# Side-chain replacements in a minibinder against a DUF5626 protein

The target is a DUF5626 domain-containing protein from Lentilactobacillus hilgardii: MMNKSALILTASLILGFGMGTTTTSSQAASWHKGTPAALKGVWRTHRDKIATKTYEYYILKIKGTKIHDISVESHQGSITEDVGPMYVHNVHYRYRGNHTYQIKAKNDIGNTAMQLRIRWINRYKIRTYMNNGNHWVGGNYYR

The starting binder has 68 residues: MKEIDKFTVDDNMIAEIFQTEDGKIFIVVEYEGKSFLFELSPDQFFFLFSSPFRKDLRDYIKEKIKKV

The predicted pose of the binder on its target:
Amino acid sequence: MMNKSALILTASLILGFGMGTTTTSSQAASWHKGTPAALKGVWRTHRDKIATKTYEYYILKIKGTKIHDISVESHQGSITEDVGPMYVHNVHYRYRGNHTYQIKAKNDIGNTAMQLRIRWINRYKIRTYMNNGNHWVGGNYYR
Amino acid sequence: MKEIDKFTVDDNMIAEIFQTEDGKIFIVVEYEGKSFLFELSPDQFFFLFSSPFRKDLRDYIKEKIKKV
Repeated sequence: MMNKSALILTASLILGFGMGTTTTSSQAASWHKGTPAALKGVWRTHRDKIATKTYEYYILKIKGTKIHDISVESHQGSITEDVGPMYVHNVHYRYRGNHTYQIKAKNDIGNTAMQLRIRWINRYKIRTYMNNGNHWVGGNYYR
Repeated sequence: MKEIDKFTVDDNMIAEIFQTEDGKIFIVVEYEGKSFLFELSPDQFFFLFSSPFRKDLRDYIKEKIKKV
């Protein structure tokens, strides 16, 4: 045992993990690579009418180290899919309490840094938040 | 120039998003037989694409086209 201070800190972190992922101040500052287990899966928005006989909804896929939002547009029954606003890789997260996760990642477009928050509402509903420089803007996804 | 997105803004109004090789972002809008071109700064791109439903982007495009 080379350093009691390092051992004490390690023991505190181990107890935090072993006790149902109880967060200490140093672990609360740590980023975990990947996506939160509670958020993994495929989520969908409600569909909205955006023009005559034209509807849009989004599919959010949360898996591994990626979060992929896919826009789905229906025009007179014809379906087109494209890249949505949350299309990121190299995802890292940390728990913020109150069922809310802070997420940092890189945009697939331009490989620029992006931060977002996702709040778990219940097993069928999450709410996403993206920071646009001044405030958080959000949307509801369901499964 | 690479197309990175294409979507309906409103009736007979289609937008296409392009990125140049040096990373600039442009929107080309086709409306009533005319083409409109807008360059987005990185901050505008981040702001307009930070909404999960493209509402802010659609509103921006409609605003720009109405002022022509």

The site consists mainly of target strands and their connecting loops. It mixes acidic residues (E56, E73, D82) with nonpolar and aromatic ones (I50, Y58, I109). The binder meets it with its first strand, two helices and nearby loops.

All structures and binding changes are computed predictions, unconfirmed by measurement. Each variant is compared with the parent sequence, the best design up to that point.

## 1. R to Q at position 58

If the binder is given R to Q at position 58, it is predicted to bind the target far worse. R58, in the second helix, rests against target I50 and forms a salt bridge with target E56. The variant has no reliably modelled placement. Glutamine is shorter and neutral, so the lost charge pair is a plausible cause.

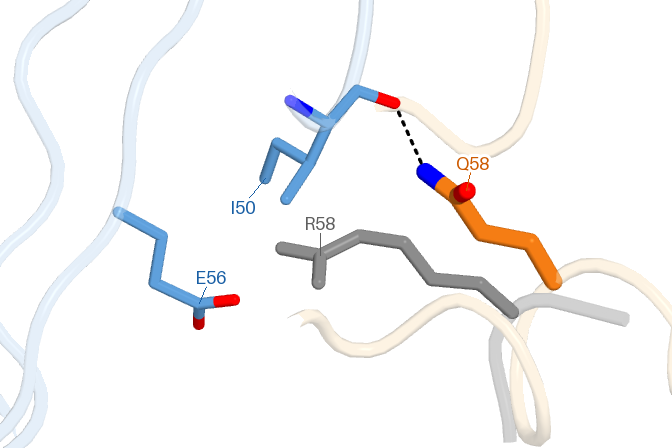
R to Q at position 58 is shown near target I50 and E56, with the old side chain gray, the new one orange and target residues blue. Throughout, dashed lines are the polar contacts of just the one model drawn; the description keeps to bonds found in a majority of the models.

## 2. R to V at position 54

R to V at position 54 is worth a look, because it is predicted to impair binding severely. From a binder loop, R54 pairs with target E56 and hydrogen-bonds to target S71 and the backbone of target V83. The variant's position on the target is uncertain. Valine cannot make these side-chain bonds and is probably too short to reach other partners.

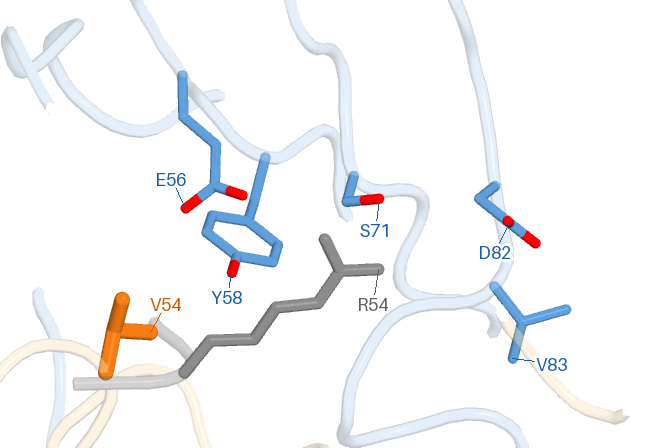
R to V at position 54 is laid onto the parent pose, near target E56, S71 and V83.

## 3. Positions 6, 11 and 50

The variant with K to R at position 6, D to A at position 11 and S to A at position 50 is a far worse predicted binder than the parent sequence. K6, in the first strand, bonds to target D82 through its backbone. In the binder's loops, D11 hydrogen-bonds to target T52 and S50 lies against target N132.

No dependable model of the new complex emerges. Arginine could keep a backbone bond, whereas alanine lacks the carboxylate of D11. That makes position 11 a suspect, although the replacements are not separated.

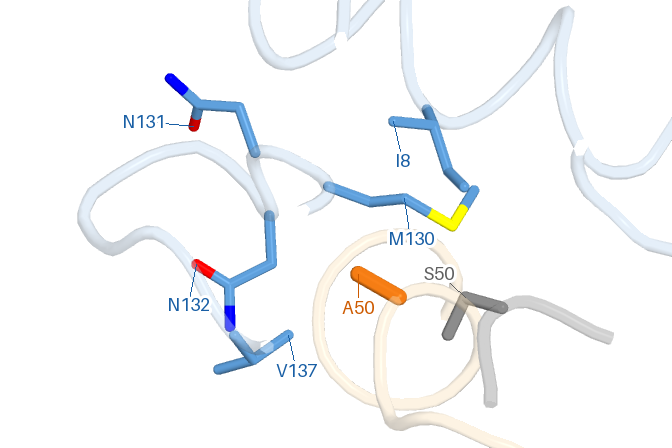
S to A at position 50 is shown with target M130, N131, N132 and V137.

## 4. D to H at position 11

Bearing D to H at position 11, the binder is expected to bind less strongly. D11 fits against target T52 and bonds to both its side chain and its backbone. Histidine's contacts cannot be assigned with confidence, but its bulkier ring may be unable to reproduce the bonds of a compact carboxylate.

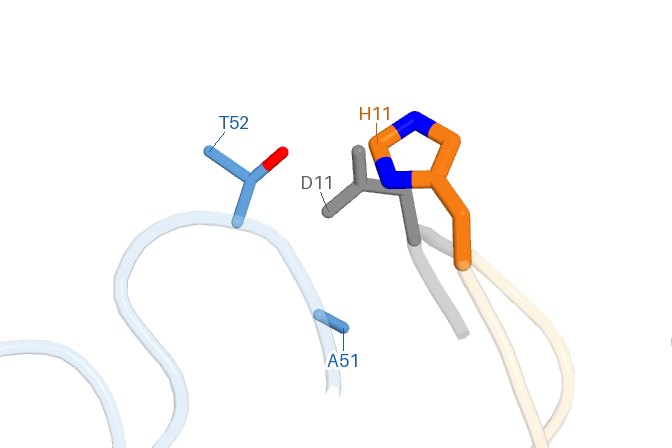
D to H at position 11 is shown beside target A51 and T52.

## 5. T to A at position 8

Predicted binding after T to A at position 8 is much weaker. T8, in the first strand, contacts target I50 and T54 and bonds to target E73 through both backbone and side chain. The variant cannot be placed reliably. Alanine lacks threonine's hydroxyl and branching methyl group, so it probably gives up a hydrogen bond and packing together.

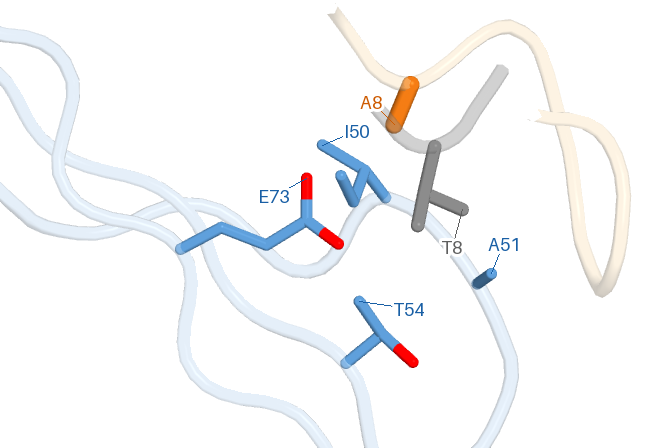
T to A at position 8 is laid onto the parent pose, near target I50, T54 and E73.

## 6. F to A at position 53

What F to A at position 53 does to predicted binding is essentially nothing, and the parent sequence stays. The loop residue F53 lies against target T45, Y58, G139 and Y141, with a backbone bond to Y58. A53 keeps no consistent contact, and the binder adopts a different pose. The ring appears dispensable despite its extensive packing, though the new pose may mask its loss.

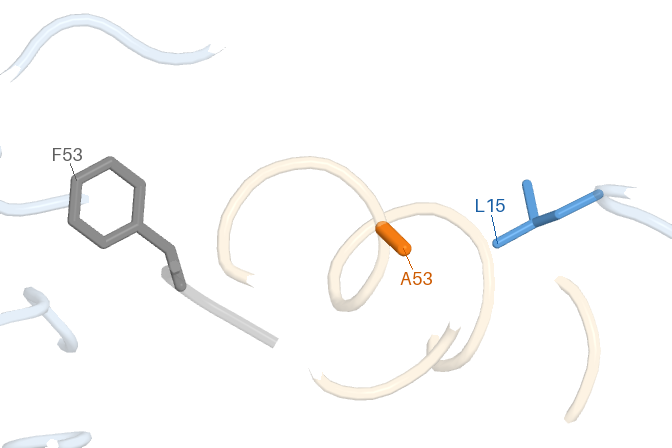
F to A at position 53 is shown with target L15, with the old binder laid onto the new pose.

## 7. Positions 9, 53 and 54

Given V to I at position 9, F to E at position 53 and R to N at position 54, the binder is expected to bind far worse. V9, in the first strand, only grazes target I50, while F53 and R54 are closely engaged. No trustworthy placement is found for the variant. Removing the positive partner of target E56 while adding a negative charge nearby may be costly, but no single replacement can be blamed.

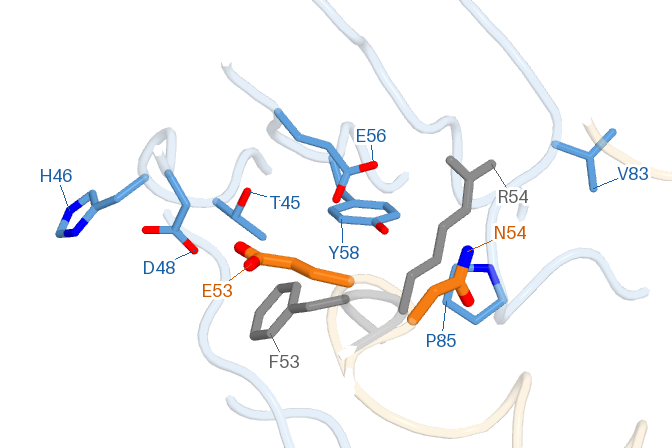
F to E at position 53 and R to N at position 54 are laid onto the parent pose, near target D48, E56 and Y58.

## 8. Positions 46, 53 and 54

The combination of F to N at position 46, F to M at position 53 and R to Q at position 54 merits attention because it sharply impairs predicted binding. F46, in the first helix, brushes target N131, N132 and G133. The variant removes two aromatic rings and the charge of R54, and its own contacts are unresolved. The shortening of side chain 54 and loss of its charge recall variants 2 and 7, though the other replacements may contribute.

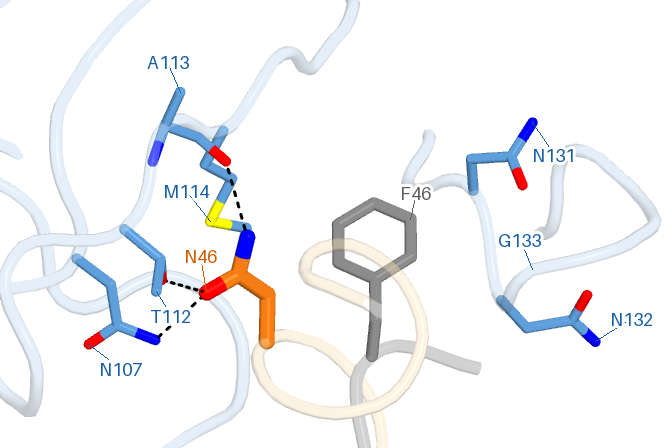
F to N at position 46 is shown with target T112, N131, N132 and G133.

## 9. Positions 45, 50 and 53

The variant with F to I at position 45, S to G at position 50 and F to T at position 53 is a better predicted binder than the parent sequence. Position 45, in the first helix, has no persistent target contact before or after. G50 only skims target M130, N131, N132 and V137, where serine rested on N132. T53 keeps just target Y58 among the former ring's partners.

The pose shifts, bringing binder P52 against target G139 and giving binder R54 a backbone bond to target Y58. Smaller residues may let the loop settle closer, but the credit belongs to the set. All three replacements are carried forward.

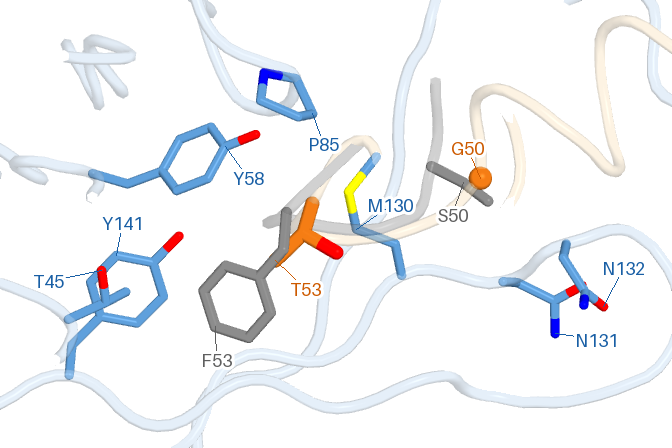
F to T at position 53 and S to G at position 50 are shown with target Y58, M130, N132 and Y141.

## 10. G to N at position 23

Bearing G to N at position 23, the binder is predicted to bind far less strongly. G23, in the third strand, makes no lasting target contact, and the variant has no well-defined placement, so contacts do not explain the result. Glycine may permit a backbone shape or close approach that asparagine disfavors.

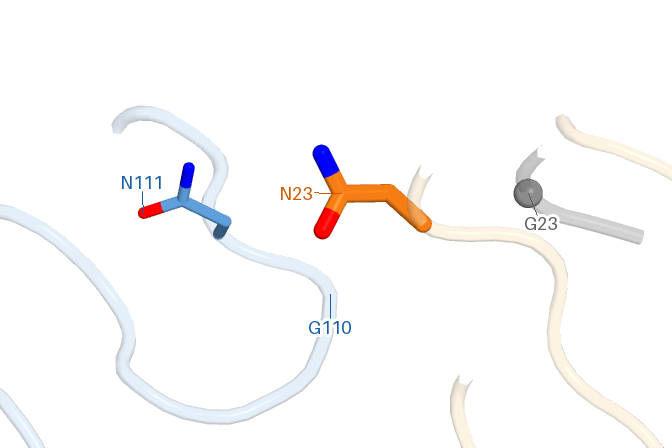
G to N at position 23 is shown with target G110 and N111.

## 11. D to L at position 5

Computed binding after D to L at position 5 is stronger. D5, in the first strand, holds a negative charge close to target D82. Leucine makes only light contact with target N3, A6 and D82, while binder F49 gains contact with target L9. Relief of charge repulsion is the simplest inference. L5 joins the parent sequence.

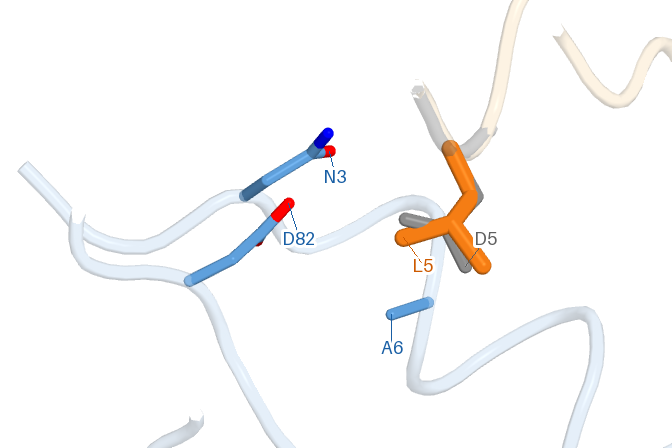
D to L at position 5 is shown near target N3, A6 and D82, with the old binder laid onto the new pose.

## 12. F to I at position 46

The predicted effect of F to I at position 46 is to improve binding. In the current parent sequence, F46 leans on target L13 and I14, whereas I46 meets target N132. Binder I4 loses a backbone bond to target A6, and binder I4 and I25 both leave target L9. The smaller side chain may suit the surface at target N132, though the contacts do not show why this outweighs the losses. I46 is kept.

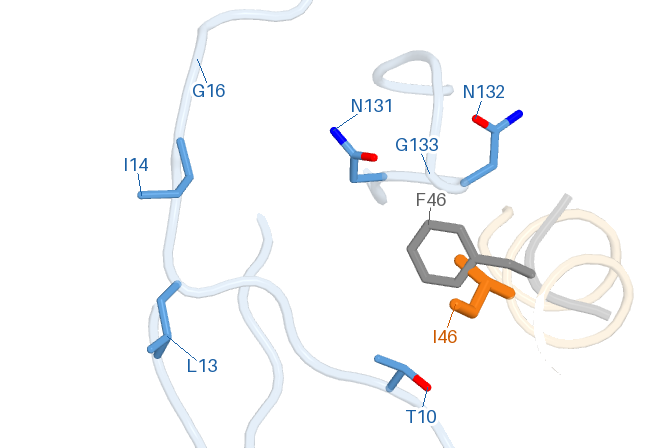
F to I at position 46 is shown with target L13, I14 and N132.

## 13. Positions 5, 47 and 50

If the binder receives L to A at position 5, F to I at position 47 and G to K at position 50, it is predicted to bind worse. A5 sits against target D82 and K50 against target N132, but I47, in the first helix, retains little of the ring's contact with N132.

The binder shifts, gaining contacts with target G110 and P85. Binder D11, I46 and P52 lose their packing against target T52, N132 and G138, respectively. A long lysine may displace the loop, although its effect is not isolated.

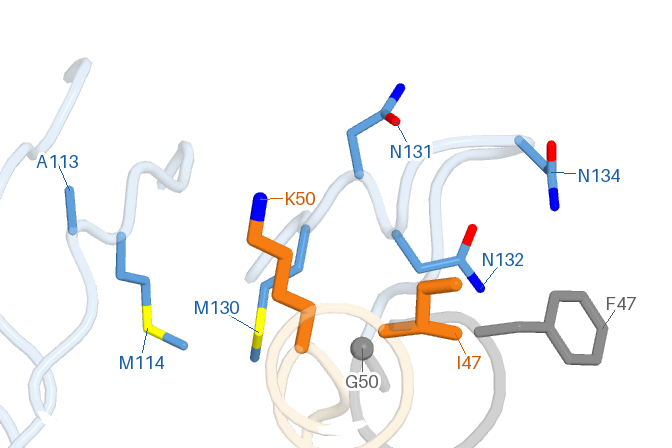
G to K at position 50 and F to I at position 47 are shown with target M130, N131 and N132.

## 14. I to V at position 4

I to V at position 4 is of interest because it impairs predicted binding. I4, in the first strand, now rests on target S5, while valine only brushes target N3 and residues S5 to I8. One carbon fewer probably leaves the side chain too short for a snug fit.

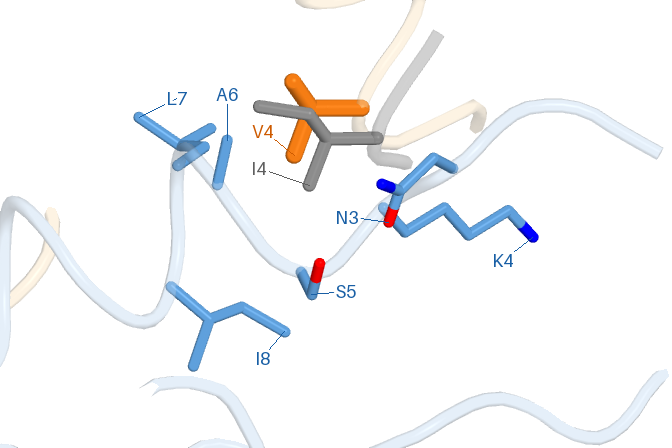
I to V at position 4 is shown with target residues N3 to I8.

## 15. P to I at position 52

The variant with P to I at position 52 is a worse predicted binder than the parent sequence. The loop residue P52 nestles against target M130, V137, G138 and G139. Isoleucine meets target N132 instead, and the pose shifts. Binder I46 and F47 lose their packing on that asparagine, and binder E3 approaches the like charge of target D82. New contacts with target V83 and T112 apparently do not compensate. Proline's compact, rigid ring probably both shapes the loop and fits the glycine-rich surface.

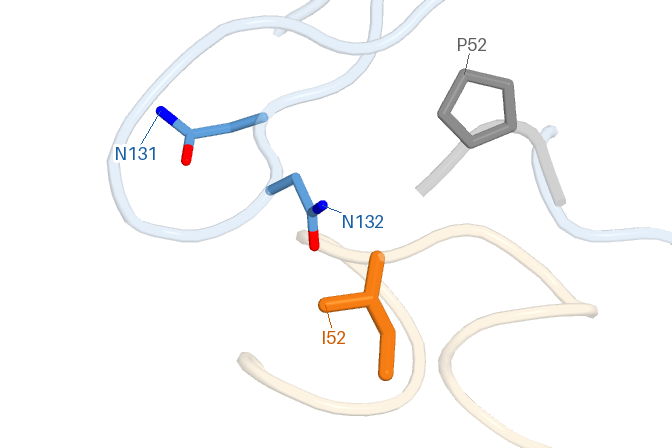
P to I at position 52 is shown near target N131 and N132, with the old binder laid onto the new pose.

## 16. R to F at position 54

Bearing R to F at position 54, the binder is predicted to bind more strongly. Phenylalanine gives up arginine's bonds to target E56, S71 and V83, keeps the backbone bond to target Y58, and lies against target G84 and P85. Binder Q19 gains bonds to the backbone of target D108 and G110, and binder F49 meets target I109.

Aromatic rings pack well on glycine and proline, which may repay the lost polar bonds. Valine, asparagine and glutamine offer no such ring, although they were tried in an earlier parent sequence. F54 is carried forward.

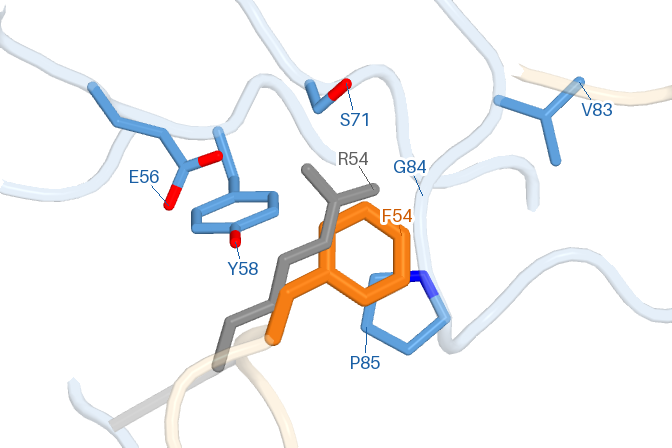
R to F at position 54 is shown with target E56, Y58, G84 and P85.

## 17. Positions 6, 10 and 25

Predicted binding after K to R at position 6, D to N at position 10 and I to V at position 25 is about the same. In the first strand, R6 keeps the backbone bond to target D82, and position 10 remains at the fringe of target I50 and A51. In the third strand, V25 loosens the contact with target G110.

Binder I45 gains contact with target I109 and G110, and binder I46 with target T112, while binder S51 leaves target V137. These changes may cancel, and the parent sequence stays.

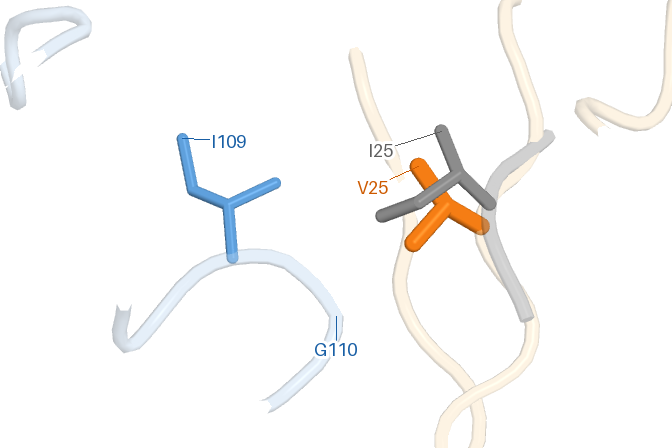
I to V at position 25 is shown with target I109 and G110.

## The final design and what the target favors

The best design is variant 16: MKEILKFTVDDNMIAEIFQTEDGKIFIVVEYEGKSFLFELSPDQIIFLFGSPTFKDLRDYIKEKIKKV

It carries L5, I45, I46, G50, T53 and F54, and is predicted to bind far better than the starting binder, with a confidently modelled interface.

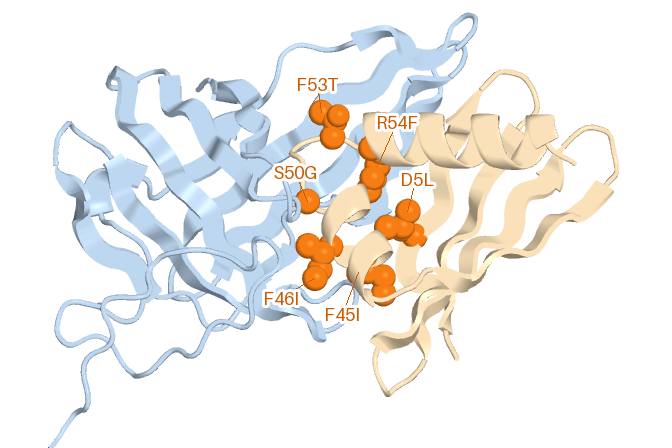
The final complex is shown with the target pale blue, the binder pale orange and side chains that differ from the start as orange spheres.

The predictions favor keeping three polar anchors on the binder: threonine at position 8 for target E73, aspartate at 11 for target T52, and arginine at 58 for target E56. They also favor isoleucine over valine at position 4, and uncharged leucine at 5, beside target D82.

In the binder's first helix and following loop, they favor isoleucine at 46 against target N132, proline at 52 against target G138 and G139, and phenylalanine at 54 over target G84 and P85. Binder I45, G50 and T53 are supported only as a group.

The predictions argue against placing an acid near target D82, exchanging binder G23 for asparagine, or removing the arginine at position 54 without supplying a side chain able to make other contacts.